# Designing a nanobody against a Pseudooceanicola response regulator

Our target is a response regulator from Pseudooceanicola, possibly a single domain of it: MARILLMEDEVDQAVMLSLIIEKRGHQVDIAASADEAIAKADATAYDLVITDLFVQQKGVQVGSGGLRLIGFLRNGTRTGPVATERSVPIIAMSGVLGGPSEGHFLKIAETTGANIRLEKPVPPQKLHAAIDDLLKG

Our starting nanobody, numbered sequentially along its chain, is: EVQLVESGGGLVQPGGSLRLSCTASGMPPGWDALGWYRQAPGNQRELAATITIYGRIAYADSVKGRFTISRDKNTVYLQMNSLKPEDTAVYYCHLFDIDDDDGYEEYWGQGTQVTVSS

Backbone model:
């Protein structure tokens, strides 16, 4: 049983991912933006963070706040105590970038401090396995 | 065989109310998520409201405060109040079910038309 922060701005995706997480017996809080996610991580000690790195905006894939959230968790300036530890395990999810941009996404994820990278659509078994692996440590 | 049967659509004046219902059959009790998507002409299908077996409820921002979703076992209801012309769409019942090892399954109803017009 763990408390997990999920950052996903598409409501239907957030609900579906939360079902997968809750079916494994974990508690999940959903944030629709980096600002919301940072506020939640500041106020609550999460055992794991799951974040989408890119979102669709008017049919165009743009950078989400996921990279900003990861940067905050790992290296952000903190003016007071923050409940979630800098070492919190992070799963980064990538959407359907495909083709040439896939390598760019992987390089960004490697340099940002995510522990595991998953490609969307994420099968429930893969998400469960990633969560289980990171919560062992 | 899974079947989703919608009812309750129709024509209503702005400010009016409608109640949609959807009954899921052909599956065991304990649906993971059951809810409503809608599609206006020329637009993509979008979530309107859904409720999960764990009690999480989600609404699209455009309907929050006006629509209320509720679930009784394998039947879901959508109470739509303060209806606006922008709510005119075909409303599709949607069932989402996670199968342990093989992923998930989605099922869709045939849709019911909701028209909000003077």
């Amino acid at each position: 049983m763990a408390r997990i922060l999920l950052m996903e701005d598409e409501v239907d995706q957030a609900v579906m991912l939360s079902l997968i997480i809750e079916k494994r017996g974990h508690q999940v809080d959903i944030a629709a933006s980096a600002d919301e996610a940072i506020a939640k991580a500041d106020a609550t000690a999460y055992d794991l963070v799951i974040t989408d790195l890119f979102v669709q905006q008017k049919g165009v894939q743009v950078g989400s706040g996921g990279l900003r959230l990861i940067g905050f968790l790992r290296n952000g300036t903190r003016t007071g105590p923050v409940a979630t530890e800098r070492s919190v395990p992070i799963i980064a999810m990538s959407g359907v970038l495909g083709g040439p941009s896939e390598g760019h996404f992987l390089k960004i994820a490697e340099t940002t401090g995510a522990n595991i990278r998953l490609e969307k659509p994420v099968p429930p078994q893969k998400l469960h396995a990633a969560i289980d692996d990171l919560l062992k440590g | 065989e899974v079947q989703l049967v919608e009812s309750g659509g129709g024509l209503v004046q702005p400010g009016g109310s409608l109640r949609l219902s959807c009954t899921a059959s052909g599956m065991p009790p304990g649906w993971d998520a059951l809810g409503w998507y809608r599609q206006a002409p020329g637009n993509q299908r979008e979530l309107a409201a859904t409720i999960t077996i764990y009690g999480r409820i989600a609404y699209a921002d455009s309907v929050k405060g006006r629509f209320t979703i509720s679930r009784d076992k394998n039947t879901v209801y959508l109470q739509m109040n303060s209806l606006k012309p922008e709510d005119t769409a075909v409303y599709y019942c949607h069932l989402f079910d996670i199968d342990d090892d093989d992923g998930y399954e989605e099922y869709w109803g045939q849709g019911t038309q909701v028209t909000v017009s003077s």

Every structure and verdict here comes from computational prediction, and none from a measurement of affinity.

## 1. Asp32Ile/Tyr54Phe

We begin with Asp32Ile/Tyr54Phe, which is computed to be strongly unfavorable. In the starting binder, Asp32 of CDR1 touches the target's Leu19 and forms a salt bridge with Lys23, while Tyr54 of CDR2 lies against Leu19, Glu22 and Lys23. The variant cannot be placed reliably. Losing the charge pair is a plausible cause, but the tyrosine hydroxyl goes too. The starting design remains our baseline.

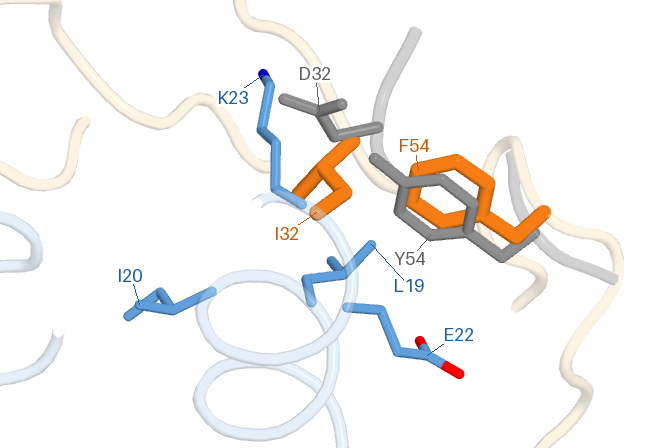
Tyr54Phe/Asp32Ile is laid onto the earlier pose, with old side chains gray, new ones orange, and target Leu19, Ile20, Glu22 and Lys23 blue. The close-ups each come from a single predicted structure, whose polar contacts are dashed; the text counts only contacts that most of the models share.

## 2. Thr52Gln/Tyr54Asn/Ile98Leu/Asp101Asn

This set of four is computed to be highly unfavorable. The binder's Thr52, Tyr54 and Ile98 all rest on target Leu19. Ile98, in CDR3, also reaches Ile20, Lys23 and Pro124, and Asp101 hydrogen-bonds through its backbone to Gln125. No dependable pose emerges, perhaps because so much of the cover over Leu19 changes at once. We keep the baseline.

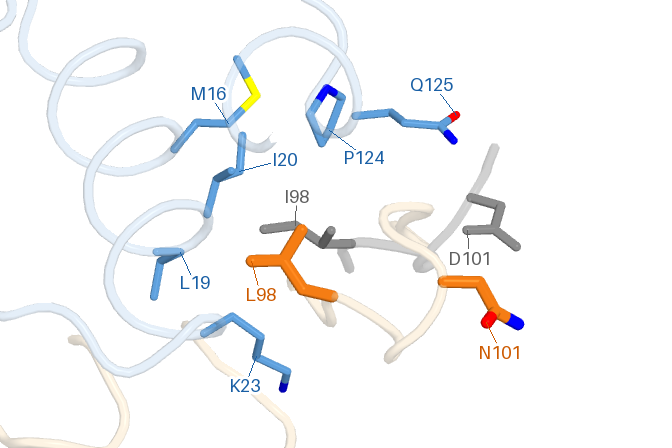
Ile98Leu/Asp101Asn is shown with target Leu19, Ile20, Lys23, Pro124 and Gln125.

## 3. Ala58Phe

Ala58Phe, in CDR2, is computed to be favorable. The alanine only grazes the target's Val11 and Val15. The phenyl ring settles against both and adds Ala14 and Ile30, although the binder's framework Leu47 loses contact with target Asp12. We can credit this single change, and the likely reason is that a large nonpolar ring covers a hydrophobic patch that a methyl group leaves open. This becomes the baseline.

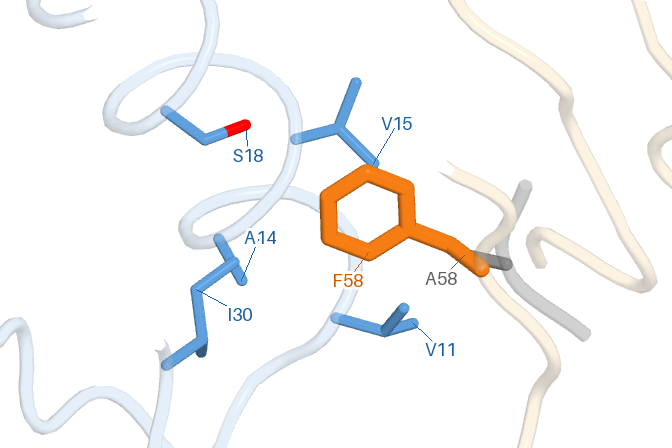
Ala58Phe is shown with target Val11, Ala14, Val15 and Ile30.

## 4. Phe96Leu/Asp100Glu

Moving to CDR3, Phe96Leu/Asp100Glu is also computed to be favorable. Leu96 keeps the phenylalanine's contact with target Met16 but draws back from Leu19. Asp100 in the baseline leans on target His128, and the longer glutamate reaches Lys23 as well. The binder's Ile98 lets go of Pro124. An acid with more reach may suit this basic area, though we cannot separate the two effects. Both changes carry forward.

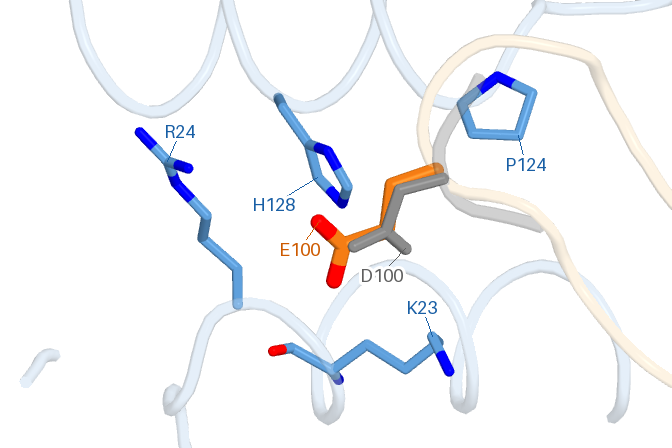
Asp100Glu is shown with target Lys23, Arg24, Pro124 and His128.

## 5. Arg56Val/Ile98Leu/Asp99Tyr/Tyr104His

Here the combination is computed to be severely unfavorable. Look at what the binder's Arg56 does: it pairs with target Glu22, hydrogen-bonds to the Val28 backbone and lies along Ile30. A valine side chain can make neither polar interaction. Meanwhile, Ile98 covers the target's Met16, Leu19, Ile20 and Lys23, Tyr104 meets Met16, and Asp99 brushes Pro124. With no trustworthy pose for the variant, losing the arginine is only a suspect. The baseline stands.

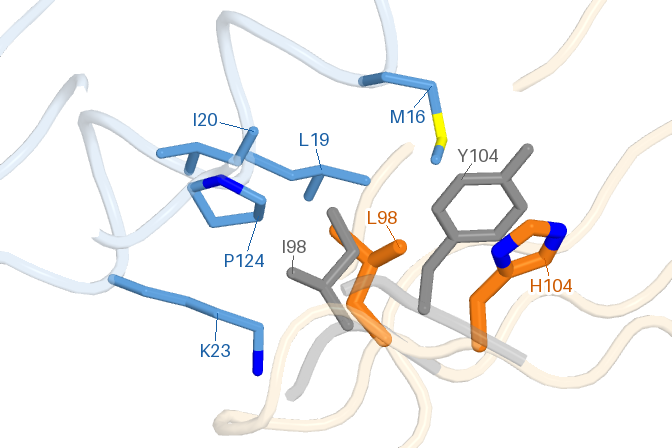
Ile98Leu/Tyr104His is shown with target Met16, Leu19, Ile20 and Lys23.

## 6. Arg56Lys/Ile98Val

Arg56Lys/Ile98Val is computed to be neutral. Lysine preserves the salt bridge to target Glu22, the hydrogen bond to Val28 and the contact with Ile30. Val98 gives up Ile20, keeps Met16, Leu19 and Lys23, and makes a backbone hydrogen bond to Lys23. Retaining a long positive side chain at 56 and a β-branched one at 98 seems to be enough. We adopt neither change here.

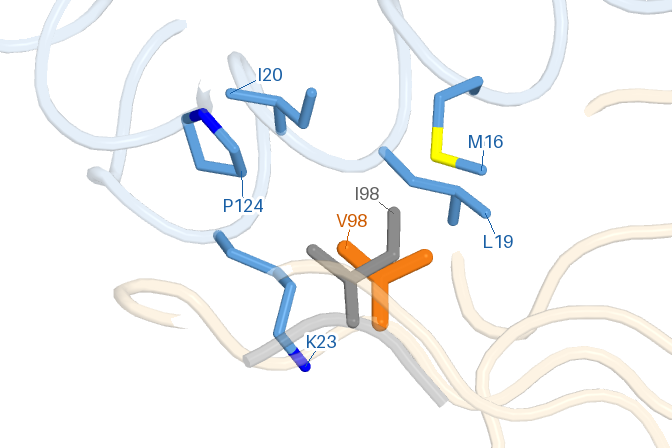
Ile98Val is shown with target Met16, Leu19, Ile20 and Lys23.

## 7. Gly30Arg/Thr52Ser

For Gly30Arg/Thr52Ser, the result is computed to be strongly unfavorable. Gly30 of CDR1 sits just within reach of target Lys23, so an arginine could bring crowding and charge repulsion. Serine removes a methyl group from the threonine that touches Leu19. Either could matter, and the variant's placement is too uncertain to tell us. The baseline stays.

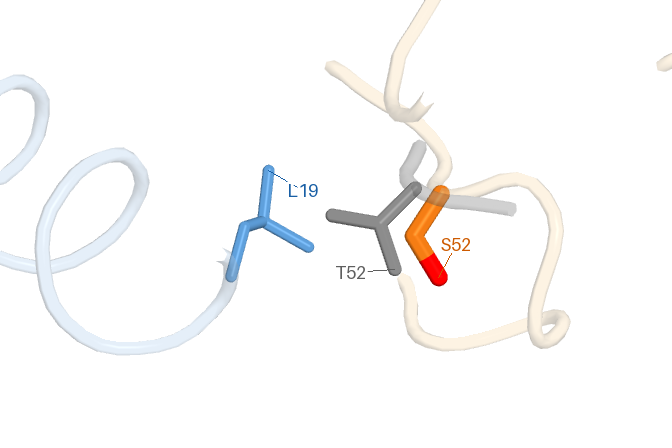
Thr52Ser is shown beside target Leu19.

## 8. Asp32Glu/Phe58Tyr

Asp32Glu/Phe58Tyr is computed to be very unfavorable, conservative as it looks. The binder's Asp32 pairs with target Lys23, and Phe58 covers Val11, Ala14, Val15 and Ile30. Again we get no reliable pose. An extra methylene might misplace the acid, or a hydroxyl might fit poorly on the nonpolar patch. We discard both changes.

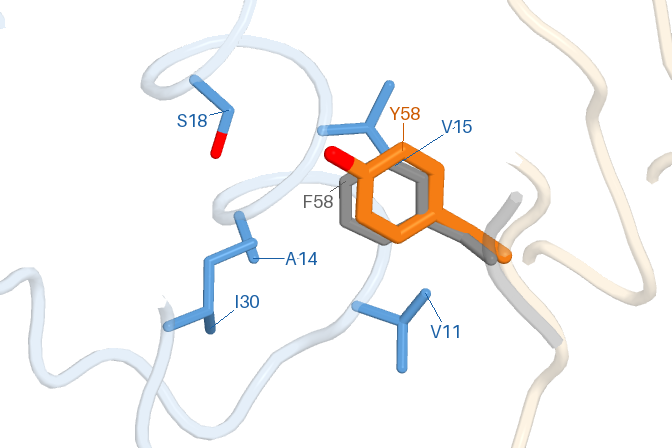
Phe58Tyr is shown with target Val11, Ala14, Val15, Ser18 and Ile30.

## 9. Tyr104Glu

On its own, Tyr104Glu is computed to be neutral. The glutamate touches target Met16, just as the tyrosine does. Elsewhere, the binder gains hydrogen bonds from the Ile98 backbone to Lys23 and from Glu100 to His128, without a net benefit. This CDR3 position apparently does not require a ring. The baseline keeps its tyrosine.

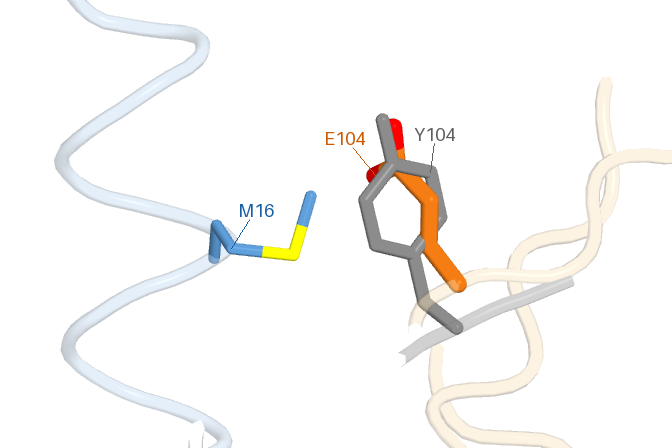
Tyr104Glu is shown beside target Met16.

## 10. Tyr54Phe/Asp97Gln/Ile98Val/Glu106His

Together, these changes are computed to be favorable. Phe54 retains the tyrosine's contacts with target Leu19, Glu22 and Lys23. Val98 narrows its packing to Leu19 and makes a backbone hydrogen bond to Lys23. Position 97 has no lasting target contact before or after, and His106 only skims Met16.

Now notice the neighbors. The binder's Glu100 gains a salt bridge with Arg24, and Tyr104 spreads onto Ile20 and Pro124, while Leu96 eases off Met16. CDR3 may be settling differently around the smaller valine, but no single change can claim the gain. All four enter the baseline. Since Phe54 is tolerated here, Asp32Ile becomes the likelier culprit in variant 1.

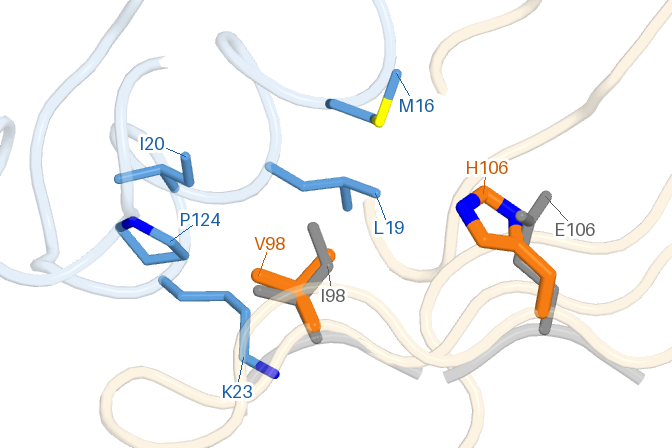
Ile98Val/Glu106His is shown with target Met16, Leu19, Ile20, Lys23 and Pro124.

## 11. Tyr104Glu/Glu105Arg

Tyr104Glu/Glu105Arg is computed to be roughly neutral. The binder's Tyr104 now spans target Met16, Ile20 and Pro124, whereas glutamate hardly reaches Met16. Position 105 has no persistent contact with either charge. The contacts do not explain why so much packing can go at so little cost. The baseline is unchanged.

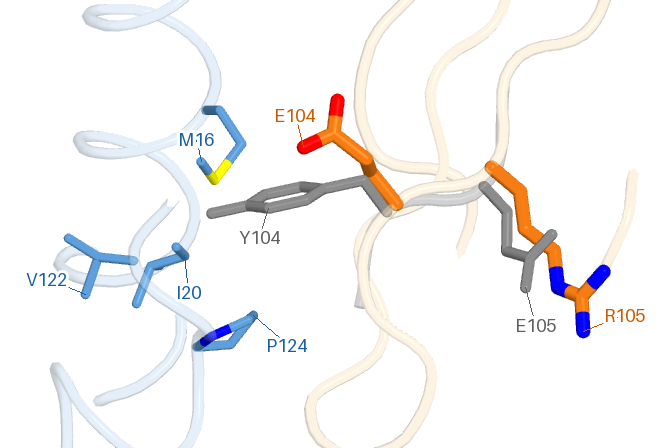
Tyr104Glu/Glu105Arg is shown with target Met16, Ile20, Val122 and Pro124.

## 12. Trp31Ile

In CDR1, Trp31Ile is computed to be essentially neutral. Neither side chain makes sustained contact with the target, which probably explains the tolerance. Farther away, the binder's Val98 picks up target Pro124 and Glu100 loses its salt bridge with Arg24. We stay with tryptophan.

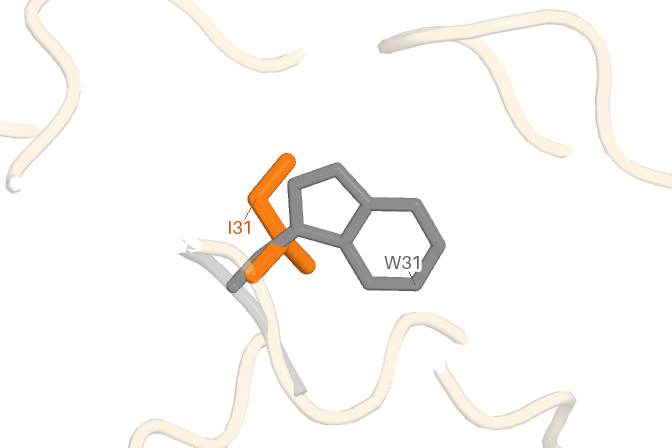
Trp31Ile is shown, with no target residue near enough to draw.

## 13. Phe54His/Phe58Gln/Tyr59Arg/Glu100Ala

This variant is computed to be strongly unfavorable. His54 leaves target Leu19 and Lys23 and only grazes Glu22. Gln58 keeps just Val15 of the hydrophobic patch. Ala100 cannot form the salt bridge to Arg24 or the hydrogen bond to His128, and position 59 remains marginal beside Val11. The binder's Asp32 and Tyr104 also lose some packing. The damage is probably shared among several sites, and we keep the baseline.

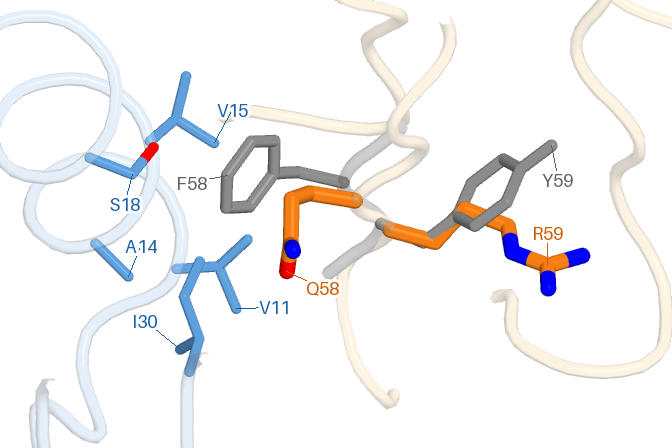
Phe58Gln/Tyr59Arg is shown with target Val11, Ala14, Val15 and Ile30.

## 14. Phe58Leu/Tyr59Gln/Leu96Ile/Tyr104Trp

These four changes, too, are computed to be highly unfavorable. Leu58 holds the target's Val11, Ala14 and Val15 but falls short of Ile30. Trp104 matches the tyrosine's contacts, and positions 59 and 96 stay peripheral. The binder's Val98 gains packing on Lys23 and Pro124 but loses its hydrogen bond, and Glu100 loses Arg24. Hydrophobicity alone may be insufficient at 58, although the other changes cloud that reading. None is retained.

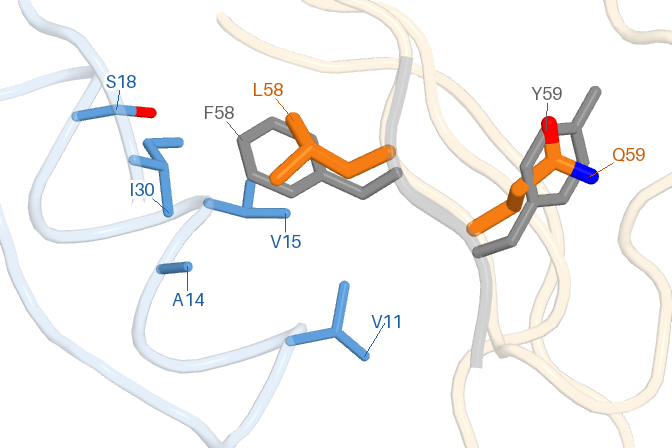
Phe58Leu/Tyr59Gln is shown with target Val11, Ala14, Val15 and Ile30.

## 15. Phe54Gln/Phe58Ile

Replacing both CDR2 rings, Phe54Gln/Phe58Ile is computed to be strongly unfavorable. Gln54 keeps only target Glu22, and Ile58 only Val11 and Val15. Around Lys23, the binder's Asp32 loses packing and Val98 trades its hydrogen bond for a packing contact. Broad rings seem to cover these surfaces in a way the replacements cannot. The baseline holds.

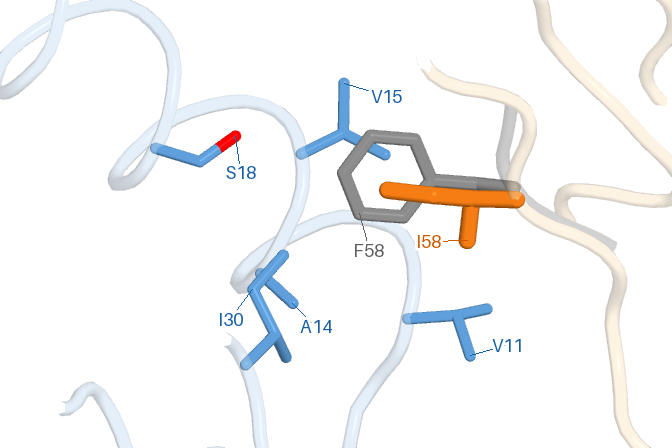
Phe58Ile is shown with target Val11, Ala14, Val15 and Ile30.

## What this target wants

Our best design is variant 10, which carries Tyr54Phe/Ala58Phe/Phe96Leu/Asp97Gln/Ile98Val/Asp100Glu/Glu106His. It is predicted to be far better than the start, with a confidently modelled interface.

Its sequence is: EVQLVESGGGLVQPGGSLRLSCTASGMPPGWDALGWYRQAPGNQRELAATITIFGRIFYADSVKGRFTISRDKNTVYLQMNSLKPEDTAVYYCHLLQVDEDDGYEHYWGQGTQVTVSS

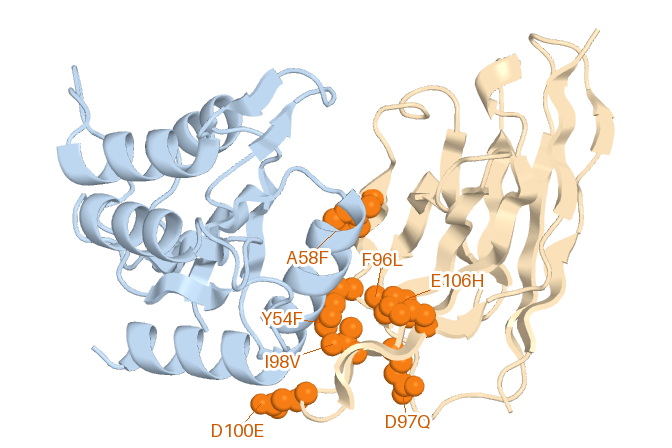
The whole final complex is shown with the target pale blue, the binder pale orange, and side chains that differ from the start as orange spheres.

The predictions favor nonpolar cover along the target helix that runs from Val11 to Arg24. The clearest case is phenylalanine at binder position 58, over Val11, Ala14, Val15 and Ile30, the only gain traced to a single change. Around target Leu19, they favor phenylalanine or tyrosine at 54, threonine at 52, and valine or isoleucine at 98. The binder's Leu47 and Thr50 add contacts to the same helix.

Around that core, they favor complementary charges: the binder's Asp32 against Lys23, arginine or lysine at 56 against Glu22, and Glu100 near Arg24 and His128. The Arg24 salt bridge itself appears dispensable, and positions 31, 104 and 105 tolerate the changes tried.

The predictions argue against replacing Asp32, Thr52 or Phe58, putting a smaller polar side chain at 54, removing the charge at 56, or using leucine at 98. Each of those warnings comes from variants with several changes, so treat them as inferences, and remember that even a conservative change may not fit this surface.